The target is a PaaI family thioesterase from Phenylobacterium sp.: MTREEQLRAFLDRSPYLRFLGMTAGLAGDEVTSVLPFSPHLIGNTLQPSLHGGVIGAFLETTALAQLALTQPADRKPRTLDITIEYLRPGRALTTYARADLRKVGRRVANVQVEAWQETRSQPVAALRGHFILAED

The starting binder is a nanobody: ELQLVESGGGLVQAGGSLTVSCAASGRTSDIFLMGWSRQAPGKERELVAVITDLGITKYADTVKGRFTISRDNAKNTLYLQMNSLKPEDTAMYYCAALILGDEPREYWGQGTQVTVSG

Modelled complex:
Amino acid sequence: MTREEQLRAFLDRSPYLRFLGMTAGLAGDEVTSVLPFSPHLIGNTLQPSLHGGVIGAFLETTALAQLALTQPADRKPRTLDITIEYLRPGRALTTYARADLRKVGRRVANVQVEAWQETRSQPVAALRGHFILAED
Amino acid sequence: ELQLVESGGGLVQAGGSLTVSCAASGRTSDIFLMGWSRQAPGKERELVAVITDLGITKYADTVKGRFTISRDNAKNTLYLQMNSLKPEDTAMYYCAALILGDEPREYWGQGTQVTVSG
């Protein structure tokens, strides 16, 4: 199974992809998650910005997607714990995210994810956390 | 440089069908995702449909079941087949493409007008 096929399989199984309208692609070995802008993603009509729950789910799914490519195709990494920092209001723009796999052990991985809109050096949110890779 | 040119817009009666096209030229081999957005006068731009290089499609709820996005990679052309058109589908339809890389870049066309009467 190619990396592209593994990513597609992950995306097909993710309930958040259908709800959020997000997708992802590969540039080399790196997953880039994409959340195209849609008005229903606005969390505050008085201050138009992306809903915080949307950003959180987007970050978490990005970590899981990148980790899924390090595992056998029938394995599904699971979240153990996460901390999310909301750094800037998410504007009504397309949002991108990429994961940095800080350490990938046999059972647990440490991952950081940043989400950004216009400029990657100015992220709107970040996730740090640990993920379970294998149980058995 | 990537350039996008839409075509196929026009006037159509409610209940009718229309296909709009978007021809891409330049860095077409790097395109990850293409899509259609629309903007009616006095309203915000609305995502209509997207298709990825993996063939994953997604549609706005307002057009699901009526519109079909497709992509001909050999011709670098994106299509939107619009069936059962309604007056509220009247808008300027914009083609967009996304190239990934170190910094993702969005490219937009100039738009093609679709007007649904009746």

The site combines target strand residues, including Thr23 to Gly25, Thr32, Val34, Tyr96, Arg98 and Trp116, with loop residues such as Pro36 and Thr94 and the helical Arg8. The nanobody meets it with Phe32 of CDR1 and with parts of CDR2 and CDR3. Numbering runs sequentially along each chain and follows no antibody scheme. All structures and effects on binding are computed, not measured.

Step 1 makes L100H and E106I in CDR3. Binder Leu100 rests on target Gly25 and Thr32, while binder Glu106 hydrogen-bonds to target Thr94 and Tyr96. The variant is predicted to bind worse, so the starting nanobody remains the working design. No reliable pose emerges; lost nonpolar packing, lost hydrogen bonds or both could be responsible.

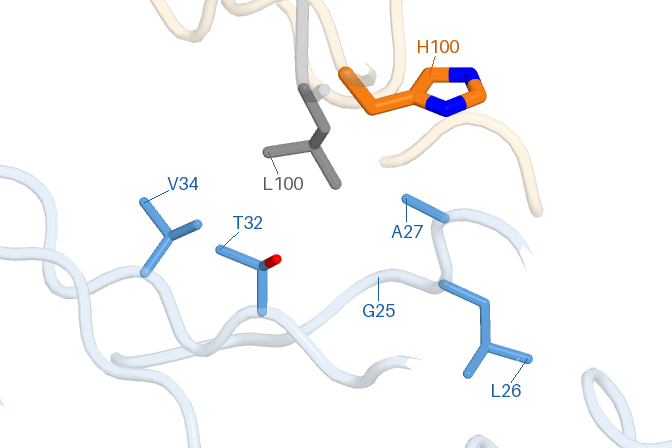
L100H near target Gly25, Thr32 and Val34, with the old side chain gray, the new one orange and target residues blue. Here and below, any dashes link polar atoms that lie close in one sampled model; the discussion ignores those that don't recur across predictions.

Step 2 pairs L54Y with I99V. Leu54 in CDR2 makes a backbone hydrogen bond to target Arg8, and binder Ile99 has no stable contact. Predicted binding is about the same, and neither change is kept. The tyrosine lies against target Arg8 and Leu11 while the valine stays unengaged, so new packing may simply offset the lost bond.

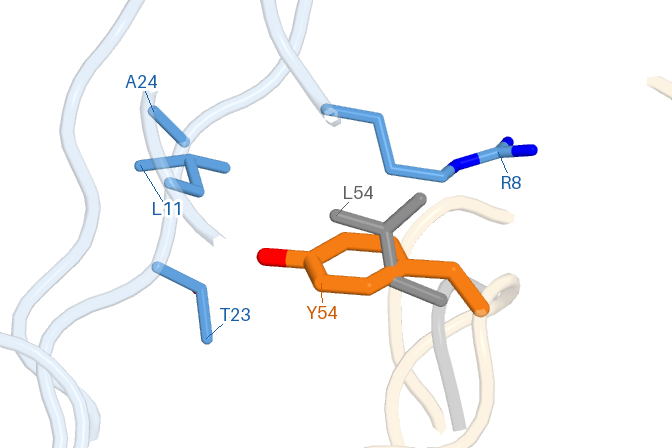
L54Y beside target Arg8 and Leu11.

Step 3 tries D102Y and E103S in CDR3. The aspartate has a backbone hydrogen bond to target Arg98, and the glutamate grazes target Trp116 and Glu118 to Arg120. This variant is expected to be a weaker binder and is dropped. Its placement is uncertain, though removing negative charge near target arginines may be costly.

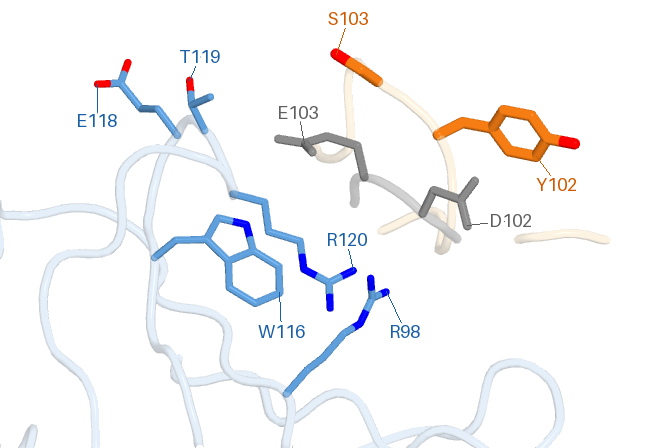
D102Y and E103S with target Arg98, Trp116 and Arg120.

Step 4 introduces I56T in CDR2 and L98I in CDR3. Binder Ile56 brushes target Leu11 and Thr23, and binder Leu98 sits against target Val34 and Tyr96. The result is predicted to bind far better and becomes the working design. The threonine lightly touches target Arg8, the new isoleucine meets target Phe37, and binder Leu33 gains packing against target Pro36. The nanobody may sit more snugly on that loop, but neither change can be credited alone.

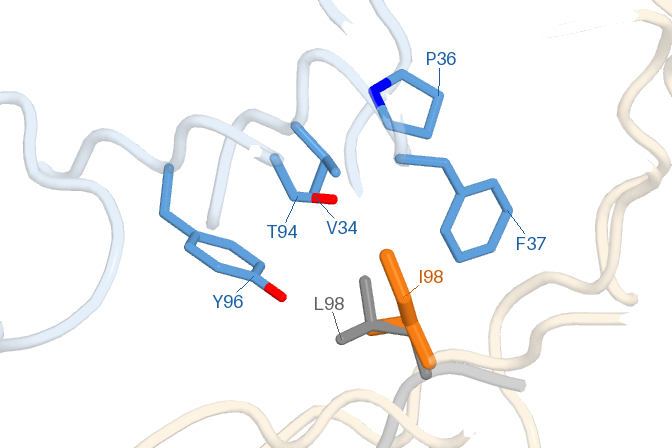
L98I among target Val34, Pro36, Phe37 and Tyr96.

Step 5 combines Y59R and G101L. Tyr59 in CDR2 just reaches target Leu41, and Gly101 in CDR3 has a backbone hydrogen bond to target Arg98. By the model, the variant is less likely to bind, and it is set aside. The arginine finds no steady partner and the leucine keeps the bond, so contacts explain little. The loop may prefer glycine's conformational freedom.

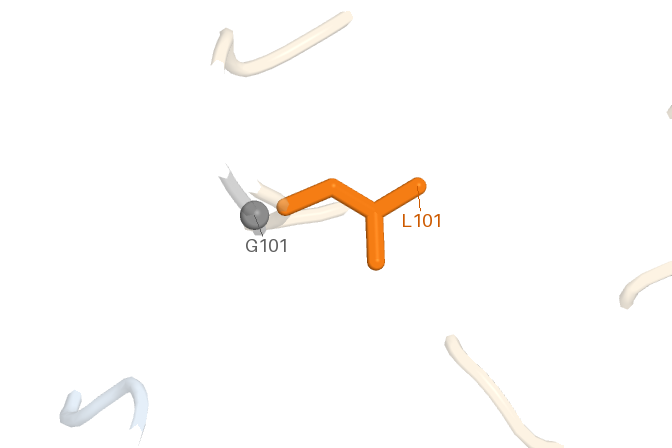
G101L, with no target residue close enough to draw.

Step 6 makes T56E and P104Y. Binder Thr56 skims target Arg8, while Pro104 in CDR3 lies on target Tyr96 and Trp116. A far weaker binder is expected, and the pair is discarded. There is no dependable pose to inspect. Proline fits compactly against aromatic rings, and tyrosine may be too bulky here.

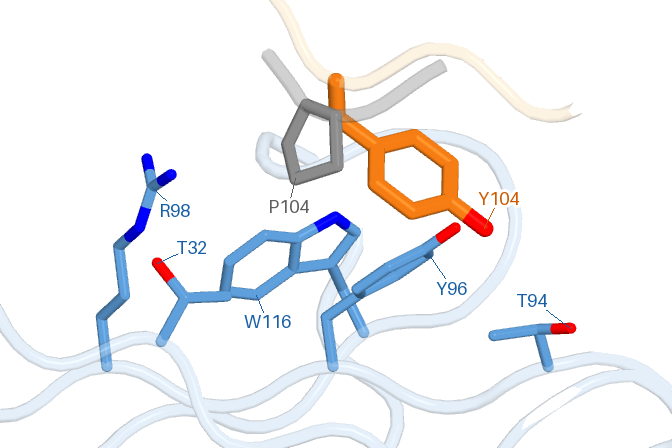
P104Y near target Tyr96, Arg98 and Trp116.

Step 7 brings L54D and D102Y. Binder Leu54 now leans on target Arg8, and binder Asp102 has its backbone bond to target Arg98. The prediction is essentially unchanged, and the working design stays. The new aspartate adds a salt bridge with target Arg8, perhaps offset by the cost of shedding water. The tyrosine keeps the backbone bond, hinting that E103S mattered in step 3, although the backgrounds differ.

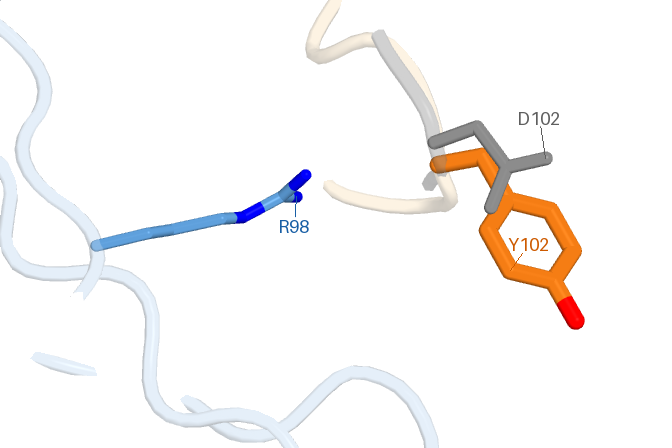
D102Y next to target Arg98.

Step 8 tests L100I and D102E, where the leucine covers target Gly25 and Thr32 and the aspartate bonds to target Arg98. Binding is predicted to be worse, so both changes are dropped. The backbone bond survives, but the isoleucine retains only target Thr32. Branching closer to the backbone may keep it from covering the flat surface at target Gly25.

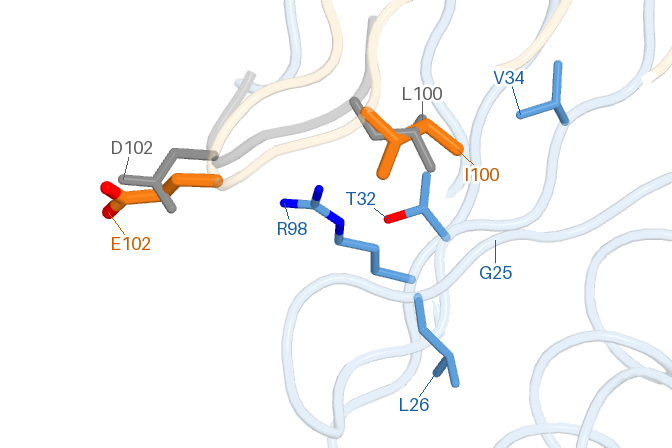
L100I and D102E with target Gly25, Thr32 and Arg98.

Step 9 applies D53N and T56I in CDR2. The aspartate has no lasting contact, and the threonine only grazes target Arg8. The model makes this variant far less likely to bind, and it is not kept. The pose shifts: the isoleucine brushes target Thr23, binder Lys58 hydrogen-bonds to the backbone of target Arg18, and binder Leu33 leaves target Pro36. Losing that gain from step 4 suggests the threonine helps seat the nanobody, though D53N may also disturb the loop.

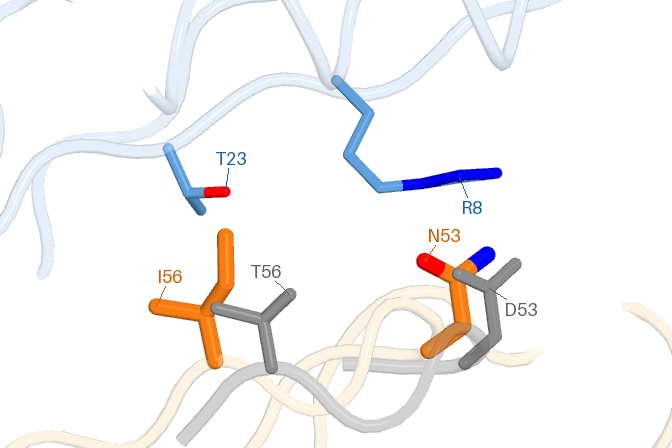
D53N and T56I near target Arg8 and Thr23.

Step 10 makes L54S and K58N, also in CDR2. The leucine rests against target Arg8 and the lysine against target Gly21. This variant is expected to be a stronger binder and becomes the working design. The serine only skims target Arg8, as the asparagine does target Arg18 and Gly21. These lighter contacts do not explain the gain; small polar groups may simply be easier to accommodate.

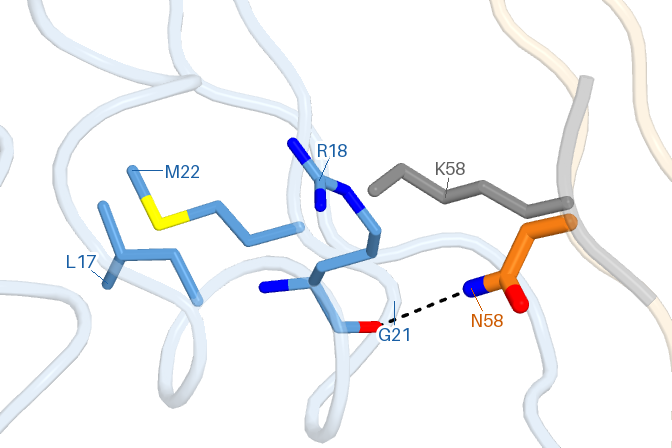
K58N beside target Arg18 and Gly21.

Step 11 joins D102P and P104V. Binder Asp102 bonds to target Arg98, and binder Pro104 now contacts target Tyr96, Arg98 and Trp116. The pair is predicted to bind worse and is left behind. The backbone bond persists, and the valine meets both aromatics but misses the arginine. Binder Glu106 trades its hydrogen bond from target Thr94 to target Tyr96, and binder Trp108 loses target Phe37. Moving the proline probably alters how CDR3 lies.

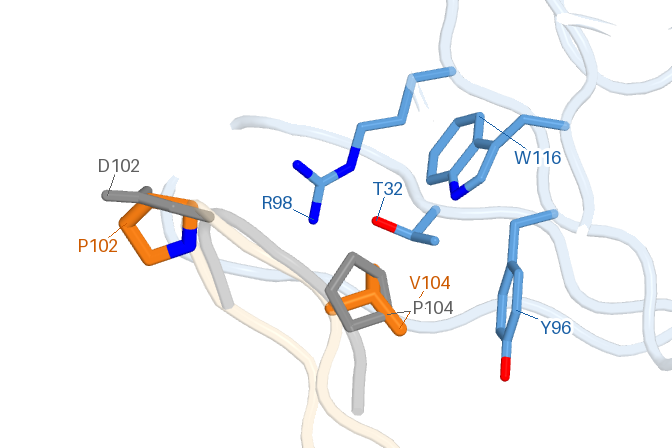
D102P and P104V with target Tyr96, Arg98 and Trp116.

Step 12 tries Y59D and L100P. Binder Tyr59 now has no consistent contact, whereas binder Leu100 still covers target Gly25 and Thr32. By the model, binding is far less likely, and the working design stands. No trustworthy pose results. Proline could both remove leucine's reach and constrain the backbone beside the bonds to target Arg98.

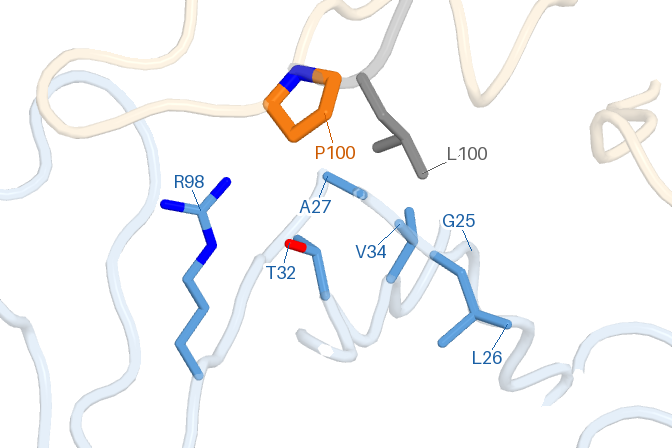
L100P near target Gly25, Thr32 and Arg98.

Step 13 makes V50I and T52Y in CDR2, whose valine touches target Pro36 and whose threonine touches target Thr23. A weaker binder is expected, so neither is retained. Both contacts remain, and the tyrosine adds packing on target Pro36 and a hydrogen bond to the backbone of target Gly21. The contacts do not account for the loss, though crowding is possible.

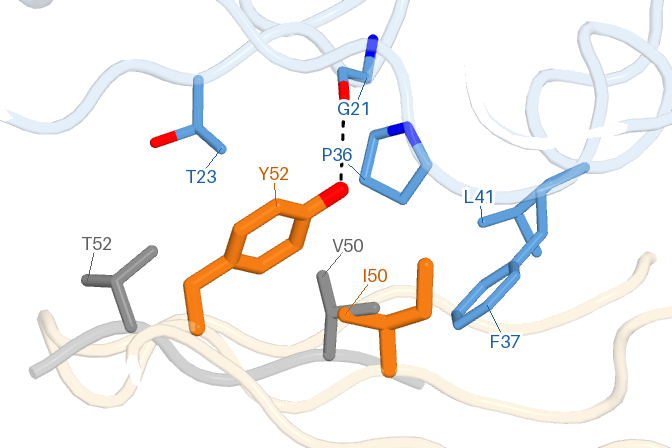
V50I and T52Y among target Gly21, Thr23 and Pro36.

Step 14 introduces F32K and G101I. Binder Phe32 spans target Thr23, Ala24, Gly25 and Val34, and binder Gly101 bonds to target Arg98. The variant is predicted to bind far worse and is rejected. It cannot be placed reliably. A charged lysine is probably a poor cover for this largely nonpolar patch, and isoleucine may strain CDR3.

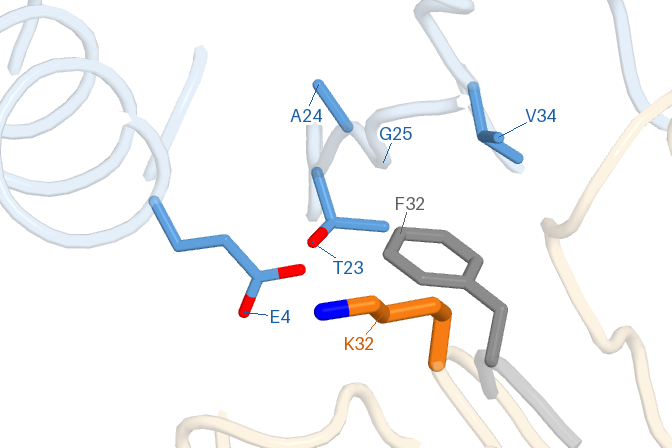
F32K with target Thr23, Ala24, Gly25 and Val34.

Step 15 pairs L100D with P104I. The leucine lies over target Gly25 and Thr32, the proline against target Tyr96, Arg98 and Trp116. The expectation is a far weaker binder, and both changes are dropped. With the pose unresolved, a plausible reading is that charge at one packing position and a different shape at the other unseat CDR3.

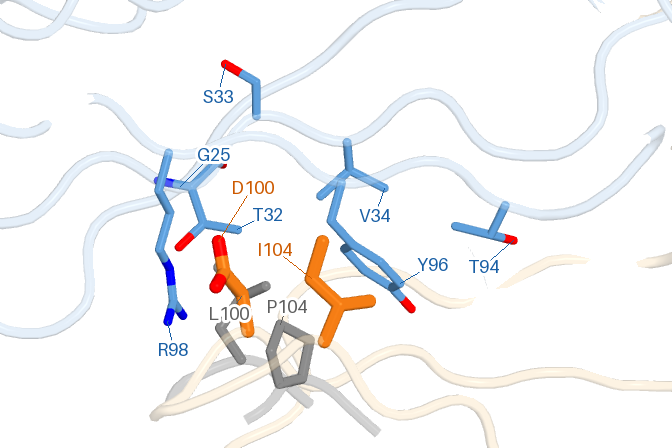
L100D and P104I near target Gly25, Thr32, Tyr96 and Arg98.

Step 16 makes L33Q in CDR1 and T57I in CDR2. The leucine contacts target Pro36, and the threonine has no regular partner. By the model, this variant is more likely to bind, and it becomes the working design. The glutamine hydrogen-bonds to target Thr23, while the isoleucine stays unengaged. In the binder's framework, Glu46 gains target Pro39 and Leu47 moves from target Phe37 to Pro36. Binder Phe32 releases target Thr23, and binder Val50 releases target Pro36. A polar partner for the target's threonine may help, though the changes are not tested separately.

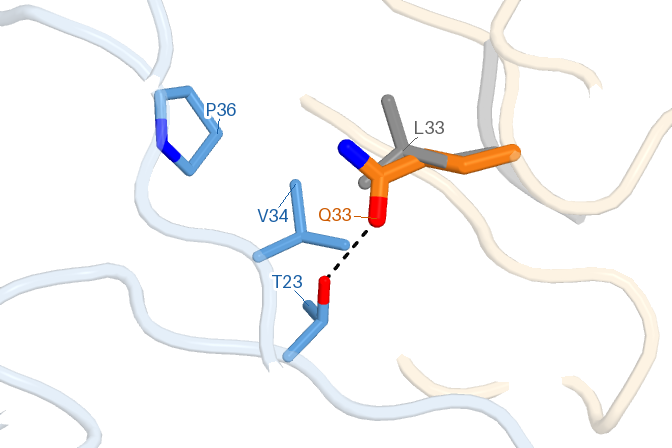
L33Q beside target Thr23, Val34 and Pro36.

Step 17 combines I98A and G101L. Binder Ile98 now rests on target Tyr96, and binder Gly101 keeps its bond to target Arg98. Predicted binding is far worse, and the pair is discarded. No clear pose is found. Since G101L still allows one in step 5, a gap left by alanine may add to the damage.

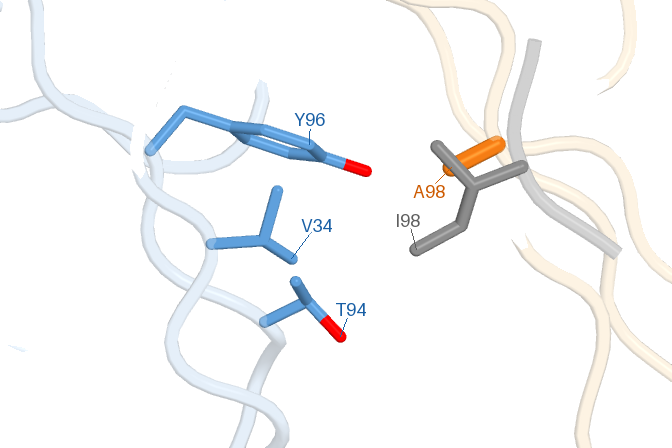
I98A near target Val34, Thr94 and Tyr96.

Step 18 tests S54Y and E106P. Binder Ser54 now has a backbone hydrogen bond to target Arg8, and binder Glu106 hydrogen-bonds to target Thr94. The variant is expected to be a far weaker binder and is not kept. The tyrosine preserves its bond and packs against the arginine, but the proline loses its bond and merely brushes target Tyr96. Binder Glu46 also leaves target Pro39. Because tyrosine is tolerated in step 2, proline is the likelier cause.

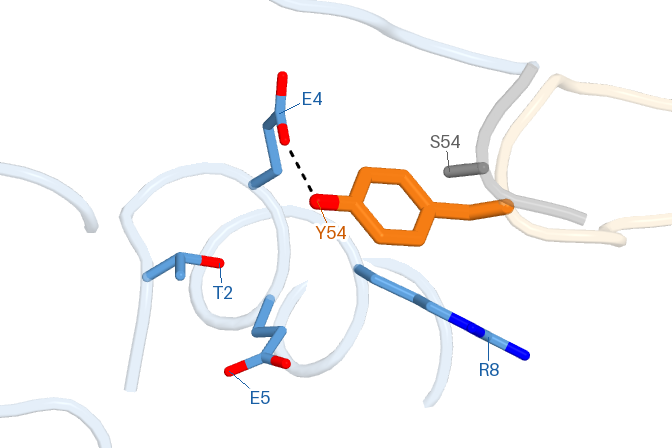
S54Y with target Glu4, Glu5 and Arg8.

The best design comes from step 16 and is predicted to bind far better than the start, with a confidently modelled interface. It carries L33Q, L54S, I56T, T57I, K58N and L98I: ELQLVESGGGLVQAGGSLTVSCAASGRTSDIFQMGWSRQAPGKERELVAVITDSGTINYADTVKGRFTISRDNAKNTLYLQMNSLKPEDTAMYYCAAIILGDEPREYWGQGTQVTVSG

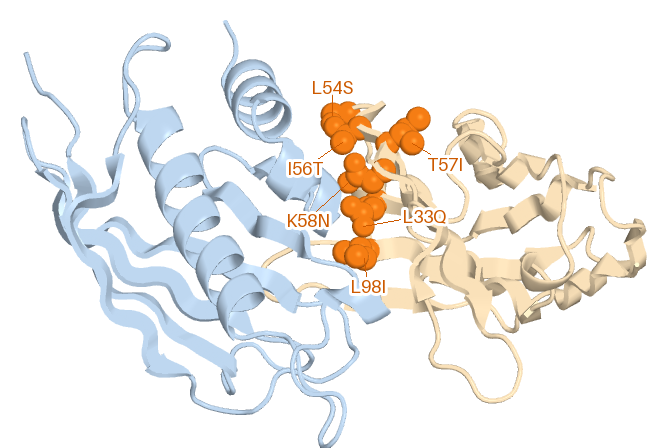
The whole final complex, with the target pale blue, the binder pale orange and side chains that differ from the start as orange spheres.

The predictions favor closely fitted nonpolar side chains over the target's strands: aromatic binder Phe32 on target Ala24, Gly25 and Val34; binder Leu100 on target Gly25 and Thr32; binder Ile98 on target Tyr96; and compact binder Pro104 on target Tyr96 and Trp116. Framework Glu46 and Leu47 extend the packing to target Pro39 and Pro36.

Around this core, they favor hydrogen bonds from binder Gln33 to target Thr23, from binder Glu106 to target Thr94, and from the backbone at binder Gly101 and Asp102 to target Arg98, along with small polar residues at binder positions 54, 56 and 58. They disfavor charge or altered shape in the core, replacing binder Gly101 or Glu106, new prolines in CDR3, and extra bulk at binder positions 50 and 52. Since the changes all come in pairs, each single-position preference remains an inference.